# An antibody Fv against the GAE domain of AP-1 gamma-1

The target was the GAE domain of human AP-1 complex subunit gamma-1.

Target sequence: AGIPSITAYSKNGLKIEFTFERSNTNPSVTVITIQASNSTELDMTDFVFQAAVPKTFQLQLLSPSSSIVPAFNTGTITQVIKVLNPQKQQLRMRIKLTYNHKGSAMQDLAEVNNFP

Starting Fv, with heavy (HC) and light (LC) chains each numbered sequentially: VH: EVQLVQSGAEVKKPGSSVKVSCKASGGDLSFYPYSWVRQAPGQGLEWMGGIFLVFDLLNYAQKFQGRVTITADESTSTAYMELSSLRSEDTAVYYCARRGLSDKDSGSWGQGTLVTVSS VL: NFMLTQPHSVSESPGKTVTISCTRSSGNIGNSYVYWYQQRPGSAPTTVIYRDNKRPSGVPDRFSGSIDSSSNSASLTISGLKTEDEADYYCQSSDSSRDLHVFGGGTKLTVL

Backbone model:
């Protein structure tokens, strides 16, 4: 579709982009596909993405394609989020990321804004 | 703008407990990360613990592990901190704070609650 | 665990620039975010910098934050110093894996 993507997260070589499409069968549902990529020289392993939305929305997070974000941008993890937005409100989303990288356990919390 | 309104000052005896409340305007308490921070007279800020309900995060500083309990009631938009086995060195102003995650949610602090522990 | 070390006090004249450092004792400061708070006497703290270098709405652009990975430190810089900037300033950061936070010891800024 013509809906522009956004960069949801970018820190320490981990980049997460969101792409969007509307459900043809339920116009109150937005389907978001995340793509996580890794520009560093070492894989990010045990990668977990979590998301939350305000109470006026409902969110379903589907299973990810993998738990490894390969080094050197050589691959991505994809994962689908379905968001029910019956009140047509501006979406806000909190995300939690956990993974292992360079021998360290990493966690980050962030907000995603600027949803189309 | 979000306001965090805390319960009033308390005077406690050693060995007792205190429970401080922090009511957030605007509801949806579970969507935001909250911290409890104290400041003894003439001293700096000391992080006690935090809660972020949507991700089941509940953490305590090691110094307070076993004496502090942080809870939240989503129906009233109120977070709580309970500190047990009080001693005189627990005399401090206790703050709740909401940590900023974005330019639209950059954080705020409650007005503080003075807890005085004296015999 | 780690500590954040700040100078105990700094002073500078109105109109000048001051920099307050916040040095992390272990672990890479770049793996977590740094926050800066201002506290005037008798008042609750307020946020002046979040997530390393971002300003909340209403904080003047003369406040800026930065990270220096080579010295494992963060800095709060206040340019065009005003008498109302006289306050205590605290940095805060976390471990990389568990949302456990630490404050720096605080810096008393005097504007002379």
């Amino acid at each position: 579709a013509g809906i522009p993507s956004i960069t949801a997260y970018s820190k320490n070589g981990l980049k997460i982009e969101f792409t969007f499409e509307r459900s043809n069968t339920n116009p109150s549902v937005t389907v978001i596909t995340i793509q996580a990529s890794n520009s560093t020289e070492l894989d990010m392993t045990d990668f977990v993405f979590q998301a939350a939305v305000p109470k006026t929305f409902q969110l379903q997070l589907l299973s990810p394609s993998s738990s490894i974000v390969p080094a050197f941008n050589t691959g991505t993890i994809t994962q689908v989020i379905k968001v029910l937005n019956p009140q047509k409100q501006q979406l806000r989303m909190r995300i939690k990321l956990t993974y292992n990288h360079k021998g360290s356990a990493m966690q980050d919390l962030a907000e995603v804004n600027n949803f189309p | 703008e979000v306001q965090l309104v805390q319960s009033g000052a308390e005077v406690k005896k050693p060995g007792s407990s205190v429970k401080v409340s922090c009511k957030a305007s605007g509801g949806d308490l579970s969507f935001y990360p909250y911290s409890w921070v104290r400041q003894a007279p003439g001293q700096g800020l000391e992080w006690m613990g935090g809660i972020f309900l949507v991700f089941d995060l509940l953490n305590y500083a090691q110094k307070f592990q076993g004496r502090v309990t942080i809870t939240a009631d989503e129906s009233t938009s109120t977070a709580y901190m309970e500190l047990s086995s009080l001693r005189s060195e627990d005399t401090a102003v206790y703050y709740c704070a909401r940590r900023g995650l974005s330019d639209k949610d950059s954080g705020s602090w409650g007005q503080g609650t003075l807890v005085t522990v004296s015999s | 665990n780690f500590m954040l070390t700040q100078p105990h006090s700094v002073s500078e004249s109105p109109g000048k620039t001051v920099t307050i450092s916040c040095t992390r004792s272990s672990g890479n400061i770049g793996n977590s975010y740094v926050y800066w708070y201002q506290q005037r006497p008798g008042s609750a703290p307020t946020t002046v910098i979040y997530r390393d270098n971002k300003r909340p709405s209403g904080v003047p652009d003369r406040f800026s934050g930065s990270i220096d990975s080579s010295s494992n430190s963060a800095s709060l810089t206040i340019s065009g110093l005003k008498t109302e900037d006289e306050a205590d300033y605290y940095c805060q950061s976390s471990d990389s894996s568990r949302d456990l936070h630490v404050f720096g010891g605080g810096t008393k800024l005097t504007v002379l």

All structures and binding outcomes described here were computational predictions, and none was measured.

## Trial 1. HC unchanged, LC positions 30 and 97

Combining LC p.Gly30Glu in CDR-L1 with LC p.Ser97Tyr in CDR-L3 left predicted affinity about the same. LC Glu30 kept glycine's backbone hydrogen bond to target Asn12 but lost the one to Lys11. LC Tyr97 rested against target Ala105, as serine had. Neither larger side chain found a new partner, and the starting design was retained.

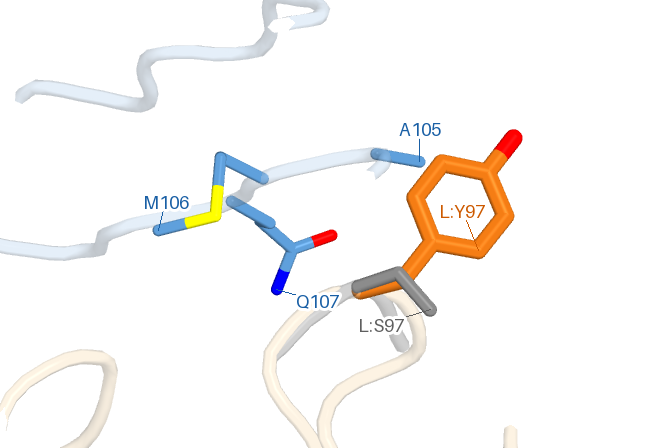
LC p.Ser97Tyr, with the old side chain in gray, the new one in orange, and target Ala105, Met106 and Gln107 in blue. The close-ups each come from a single predicted structure, whose polar contacts are dashed; only those that persist from model to model count as bonds in the text.

## Trial 2. HC position 31

With HC p.Phe31Asp in CDR-H1, predicted binding was weaker. The phenylalanine had lain against target Val53, Pro54, Arg92, Met93 and Arg94. Aspartate kept the backbone hydrogen bond to target Arg94 and formed a salt bridge with Arg92, but gave up that packing. The charge pair apparently could not replace the ring, and the change was dropped.

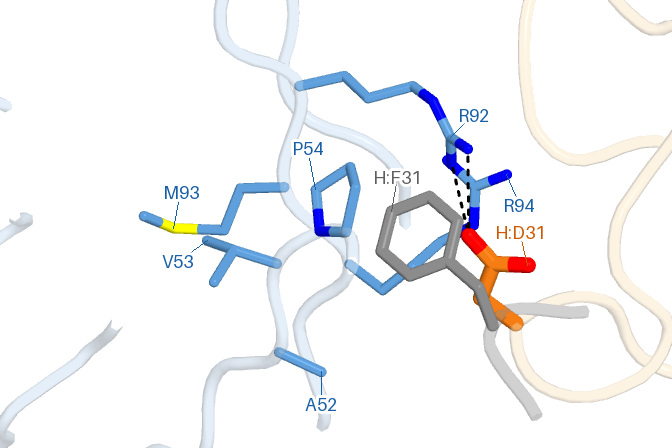
HC p.Phe31Asp beside target Val53, Pro54, Arg92 and Arg94.

## Trial 3. HC position 104

HC p.Lys104Ser in CDR-H3 made no appreciable difference to predicted binding and was not kept. Lysine had only grazed target Arg92, and serine was just as loosely associated with target Glu111 and Asn113. Neither seemed to contribute much from this peripheral position.

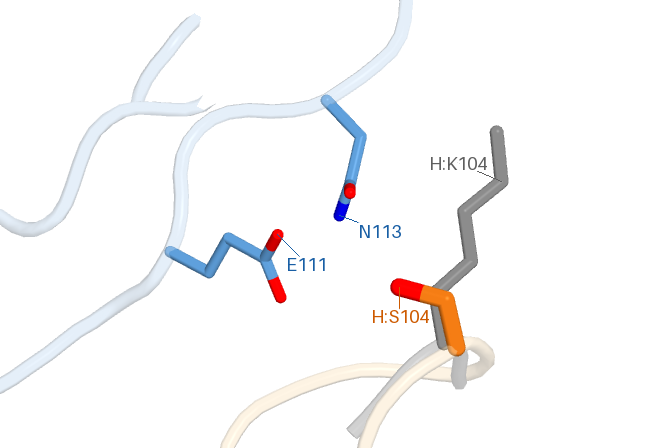
HC p.Lys104Ser near target Glu111 and Asn113.

## Trial 4. HC position 31 and LC position 33

The pair HC p.Phe31Trp and LC p.Tyr33Lys was probably inferior by the score. Tryptophan extended the CDR-H1 packing to target Ala52 but lost the backbone hydrogen bond to Arg94. In CDR-L1, tyrosine had touched target Lys11 and hydrogen-bonded to Asp108; lysine made a salt bridge with Asp108 but brought positive charge close to Lys11. Either change could have carried a cost, and both were set aside.

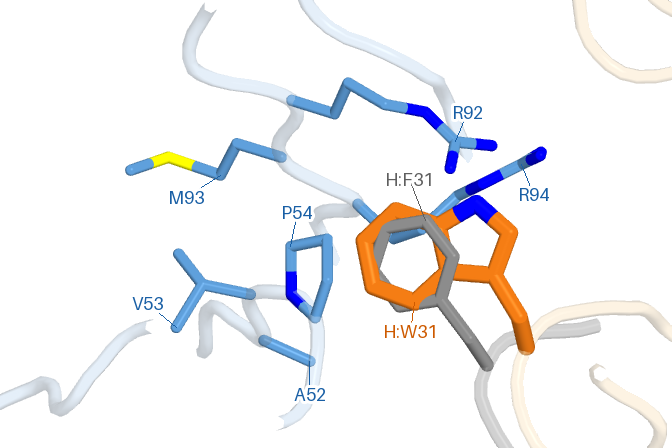
HC p.Phe31Trp with target Ala52 to Pro54 and Arg92 to Arg94.

## Trial 5. HC positions 55 and 57

Predicted affinity fell when HC p.Phe55Trp and HC p.Leu57Tyr were made together in CDR-H2. HC Phe55 had nestled against target strand residues Gln50, Ala51, Ala52, Arg94, Ile95, Lys96 and Leu109, and tryptophan lost the Leu109 contact. HC Tyr57 kept leucine's contact with target Leu109 and added hydrogen bonds to Lys96 and Gln107. The larger rings may have fitted poorly despite these bonds, though their effects could not be separated. Neither was kept.

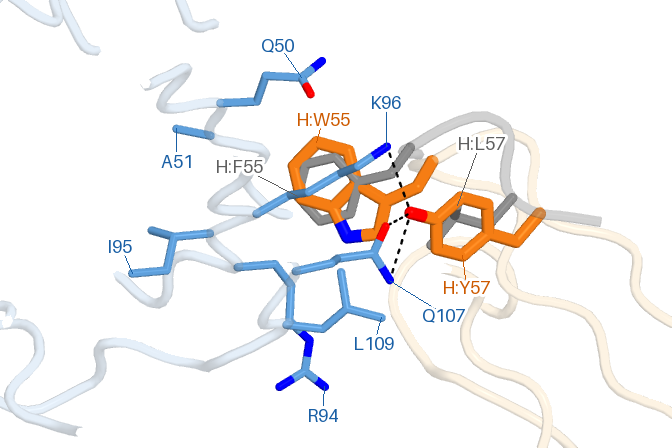
HC p.Phe55Trp and HC p.Leu57Tyr with target Gln50, Arg94, Lys96, Gln107 and Leu109.

## Trial 6. HC position 99

HC p.Arg99Met in CDR-H3 was level with the best design so far by the score. Arginine and methionine each only brushed target Leu109, while contacts elsewhere were both gained and lost. The positive charge appeared dispensable, but its removal offered no advantage and was not adopted.

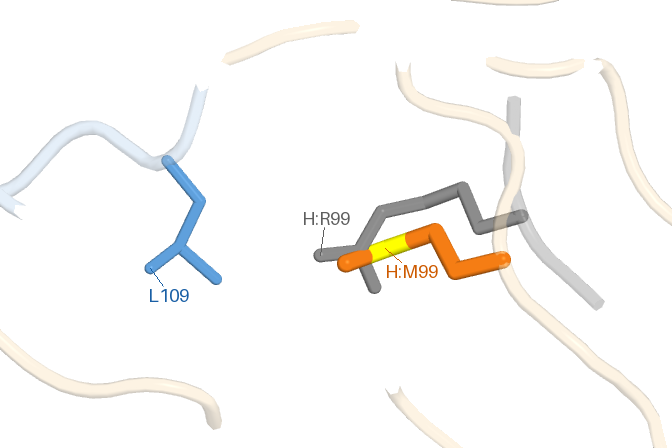
HC p.Arg99Met near target Leu109.

## Trial 7. HC position 105

After HC p.Asp105Glu in CDR-H3, predicted affinity was essentially unchanged. The longer acid kept the salt bridge to target Arg94 and added one to Arg92, but remained near the like-charged Glu111. Losses elsewhere, including the bridge from framework HC Glu74 to target Lys55, may have offset the gain. Aspartate stayed.

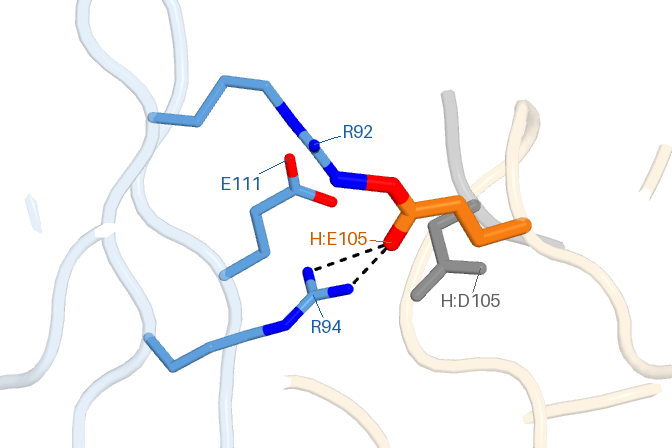
HC p.Asp105Glu with target Arg92, Arg94 and Glu111.

## Trial 8. HC position 52

HC p.Phe52Trp in CDR-H2 weakened predicted binding and was discarded. Both rings contacted target Arg94 and Leu109. With tryptophan, however, HC Phe55 lost target Leu109, and HC Phe31 lost its packing against target Arg92 and its backbone bond to Arg94. The added bulk seemed to unsettle neighboring contacts.

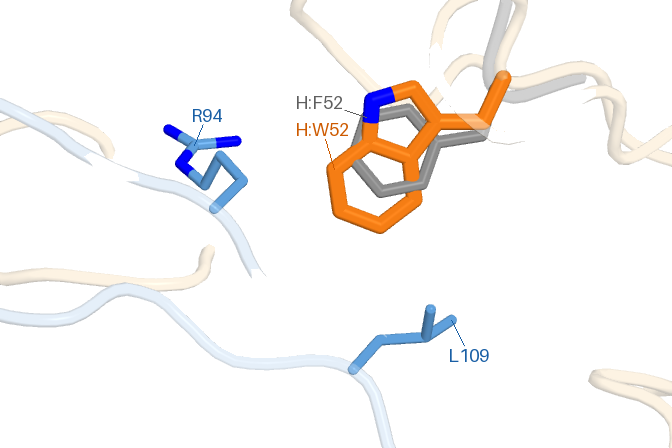
HC p.Phe52Trp beside target Arg94 and Leu109.

## Trial 9. LC position 31

The design carrying LC p.Asn31Thr in CDR-L1 was inferior by the score. Threonine still touched target Met106, but LC Tyr33 lost its hold on target Asp108, and LC Arg51 lost its hydrogen bond to the backbone of target Leu109. The branched side chain may have shifted the light-chain loops. Asparagine was retained.

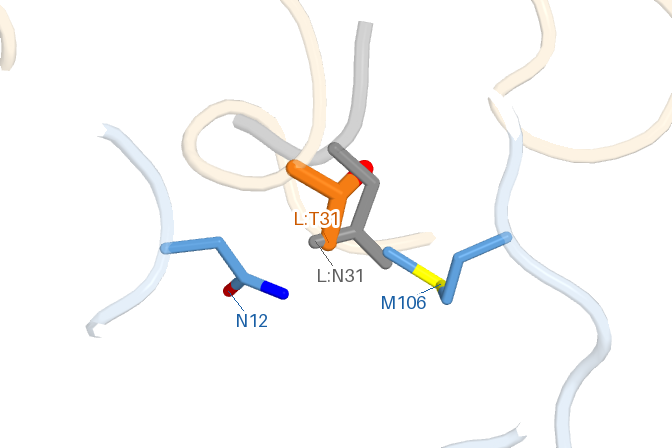
LC p.Asn31Thr with target Asn12 and Met106.

## Trial 10. HC position 55

Predicted affinity fell sharply with HC p.Phe55Leu. Of the broad target patch that phenylalanine had covered, leucine reached only Lys96. Hydrophobicity alone therefore seemed insufficient, and the site probably needed the reach and flat face of the ring. The starting design remained the best so far.

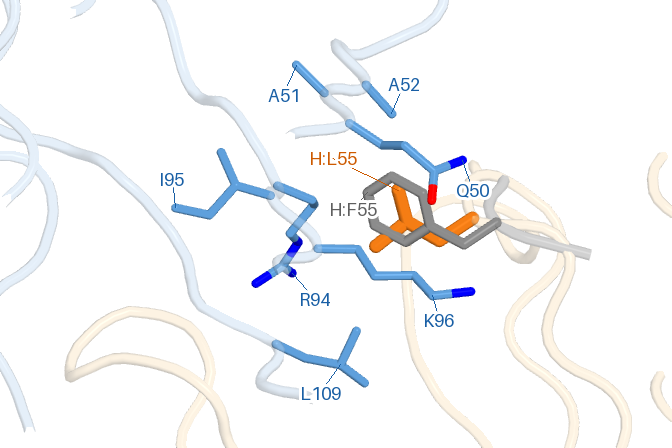
HC p.Phe55Leu with target Gln50 to Ala52, Arg94 to Lys96, and Leu109.

## Trial 11. HC position 57

With HC p.Leu57Met, predicted affinity rose. Leucine had contacted target Leu109, whereas methionine lay against both Leu109 and Lys96. Its longer, flexible side chain plausibly fitted along the hydrocarbon part of the lysine without crowding HC Phe55. This variant became the best design so far.

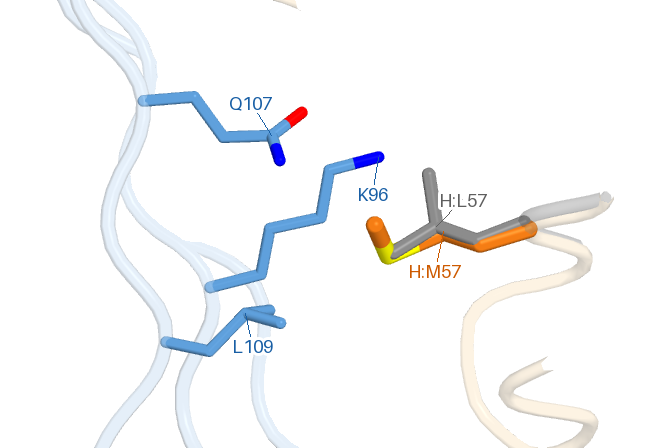
HC p.Leu57Met beside target Lys96, Gln107 and Leu109.

## Trial 12. HC position 101

HC p.Leu101Glu in CDR-H3 gave weaker predicted binding than the best design so far. Leucine had packed against target Arg94 and Leu109, but glutamate only skimmed these residues, Ala110 and Glu111. It formed no salt bridge with the arginine, so nonpolar contact was apparently lost without compensation. Leucine stayed.

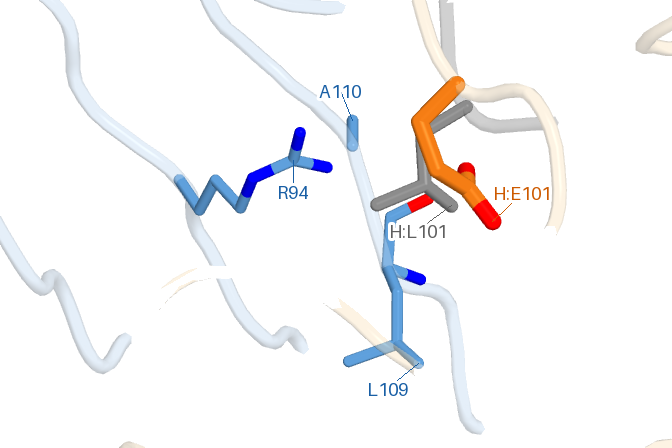
HC p.Leu101Glu near target Arg94, Leu109 and Ala110.

## Trial 13. HC positions 53 and 103

Together, HC p.Leu53Arg in CDR-H2 and HC p.Asp103Pro in CDR-H3 made predicted binding stronger. HC position 53 had no persistent target contact before or after. Proline came just within reach of target Asn113, where aspartate had lacked a regular partner, and HC Asp28 gained a hydrogen bond to the backbone of target Lys55. These contacts did not readily explain the result. Proline might have stiffened its loop, but neither change was tested alone. Both were carried forward.

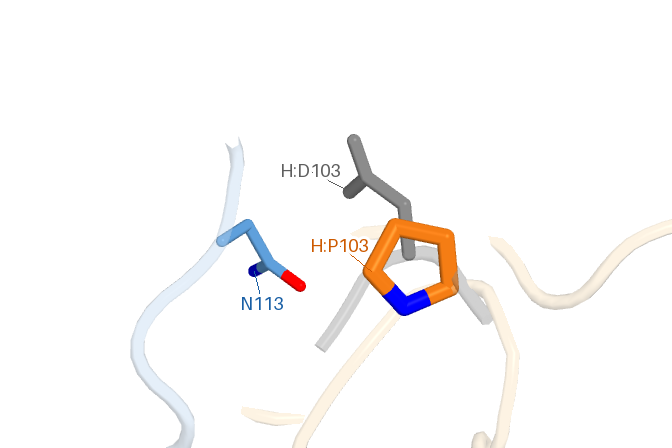
HC p.Asp103Pro near target Asn113.

## Trial 14. HC position 55

HC p.Phe55Ile was far inferior by the score and was rejected. The variant could not be placed reliably on the target, so its contacts could not be interpreted. As with leucine, the result suggested that a smaller aliphatic side chain could not reproduce phenylalanine's broad packing across the target strands.

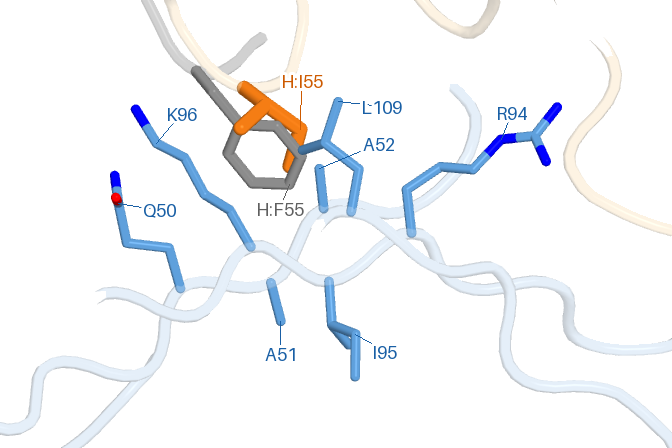
HC p.Phe55Ile with target Gln50 to Ala52, Arg94 to Lys96, and Leu109.

## Trial 15. HC position 31

Predicted binding was much weaker after HC p.Phe31Glu. Glutamate still touched target Pro54 and gained a salt bridge to Arg92 and a backbone bond to Arg94, but the ring's packing against Val53, Arg92 and Arg94 disappeared. As with aspartate, HC Tyr32 also lost its hydrogen bond to target Arg92. These arginines seemed to serve this position better as a packing surface than as charge partners, and phenylalanine was kept.

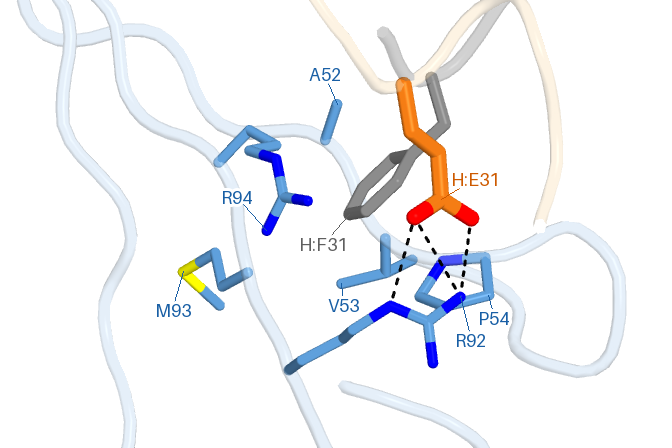
HC p.Phe31Glu beside target Val53, Pro54, Arg92 and Arg94.

## Trial 16. HC position 57

HC p.Met57Asp lowered predicted affinity and was not adopted. Aspartate formed a salt bridge with target Lys96 but surrendered methionine's packing against Lys96 and Leu109. A charged group pays a price for shedding water at an interface, and here the bridge probably could not cover both that price and the lost packing.

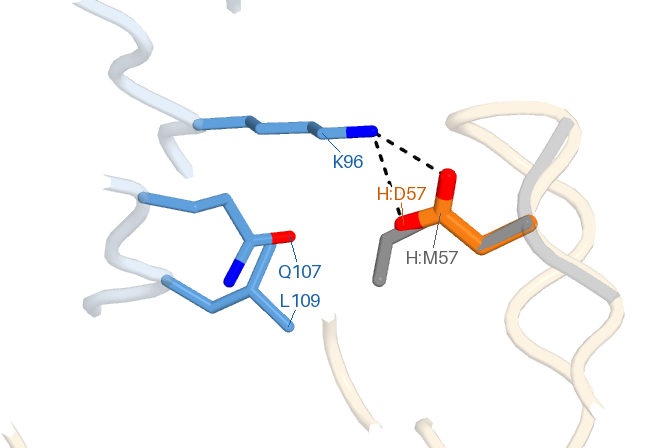
HC p.Met57Asp with target Lys96, Gln107 and Leu109.

## Trial 17. HC position 57 and LC position 96

The reversion HC p.Met57Leu, combined with LC p.Ser96Pro in CDR-L3, was inferior by the score. Leucine here touched target Lys96 and Leu109, as methionine had. Proline preserved the main-chain hydrogen bond with target Gln107 but, lacking a hydroxyl, lost serine's bond to the backbone of Ala105. Trial 11 suggested a cost for the reversion, perhaps through closeness of fit, while proline's share remained uncertain. Neither change was kept.

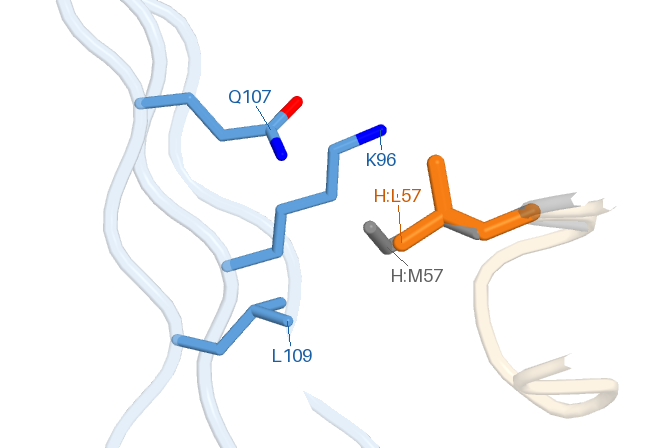
HC p.Met57Leu beside target Lys96, Gln107 and Leu109.

## Trial 18. LC position 32

Predicted affinity rose slightly with LC p.Ser32Val in CDR-L1. Valine made the same backbone hydrogen bond to target Lys11 as serine, and the adjacent LC Asn31 gained a hydrogen bond to target Asn12. The small benefit may thus have come indirectly, through the shape of the loop. The change joined the best design so far.

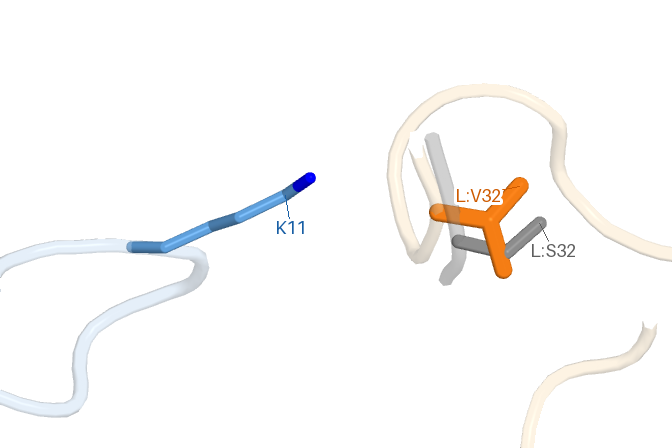
LC p.Ser32Val next to target Lys11.

## Trial 19. LC position 99

LC p.Asp99His in CDR-L3 made predicted binding far weaker and was discarded. Aspartate had scarcely reached target Gln107 and Leu109, whereas histidine settled against Leu109. Meanwhile, LC Asn31 lost its contacts with target Asn12 and Met106, and LC Val32 lost its backbone bond to target Lys11. The new contact apparently came at the expense of CDR-L1.

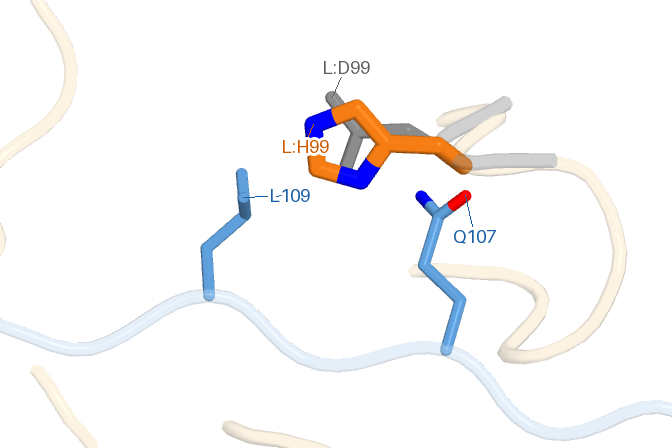
LC p.Asp99His with target Gln107 and Leu109.

## The final design

The overall best design carried HC p.Leu53Arg, HC p.Leu57Met, HC p.Asp103Pro and LC p.Ser32Val. It was far superior to the starting design by the score, and its interface was predicted with confidence.

Final sequences: VH: EVQLVQSGAEVKKPGSSVKVSCKASGGDLSFYPYSWVRQAPGQGLEWMGGIFRVFDMLNYAQKFQGRVTITADESTSTAYMELSSLRSEDTAVYYCARRGLSPKDSGSWGQGTLVTVSS VL: NFMLTQPHSVSESPGKTVTISCTRSSGNIGNVYVYWYQQRPGSAPTTVIYRDNKRPSGVPDRFSGSIDSSSNSASLTISGLKTEDEADYYCQSSDSSRDLHVFGGGTKLTVL

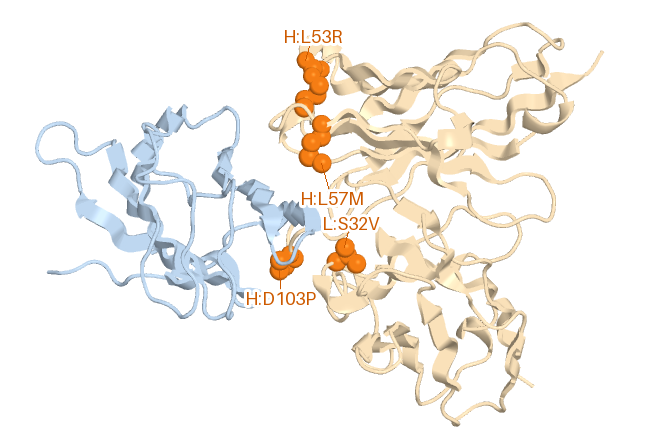
The final complex, with the target in pale blue, the binder in pale orange, and side chains that differ from the start as orange spheres.

## What the predictions favored for this target

The predictions favored phenylalanine at HC 55, spanning the target strands around Ala52, Arg94 and Lys96, and at HC 31, against target Val53, Pro54 and the nearby arginines. Around these rings they preferred nonpolar support from HC Phe52, HC Leu101 and a flexible methionine at HC 57.

Polar contacts completed the modelled interface. HC Asp105 paired with target Arg94, and glutamate served about equally well. LC Asn31, Tyr33 and Ser96 hydrogen-bonded to target Asn12, Asp108 and the Ala105 backbone, respectively. Predicted gains also came from side chains with little direct contact: HC Arg53 with HC Pro103 as a pair and, slightly, LC Val32.

The predictions disfavored trading packing for an acid at HC 31, 57 or 101, even where a salt bridge formed. They also argued against leucine or isoleucine at HC 55, tryptophan at HC 52, and changes that loosened the CDR-L1 contacts, as LC Thr31 and LC His99 appeared to do.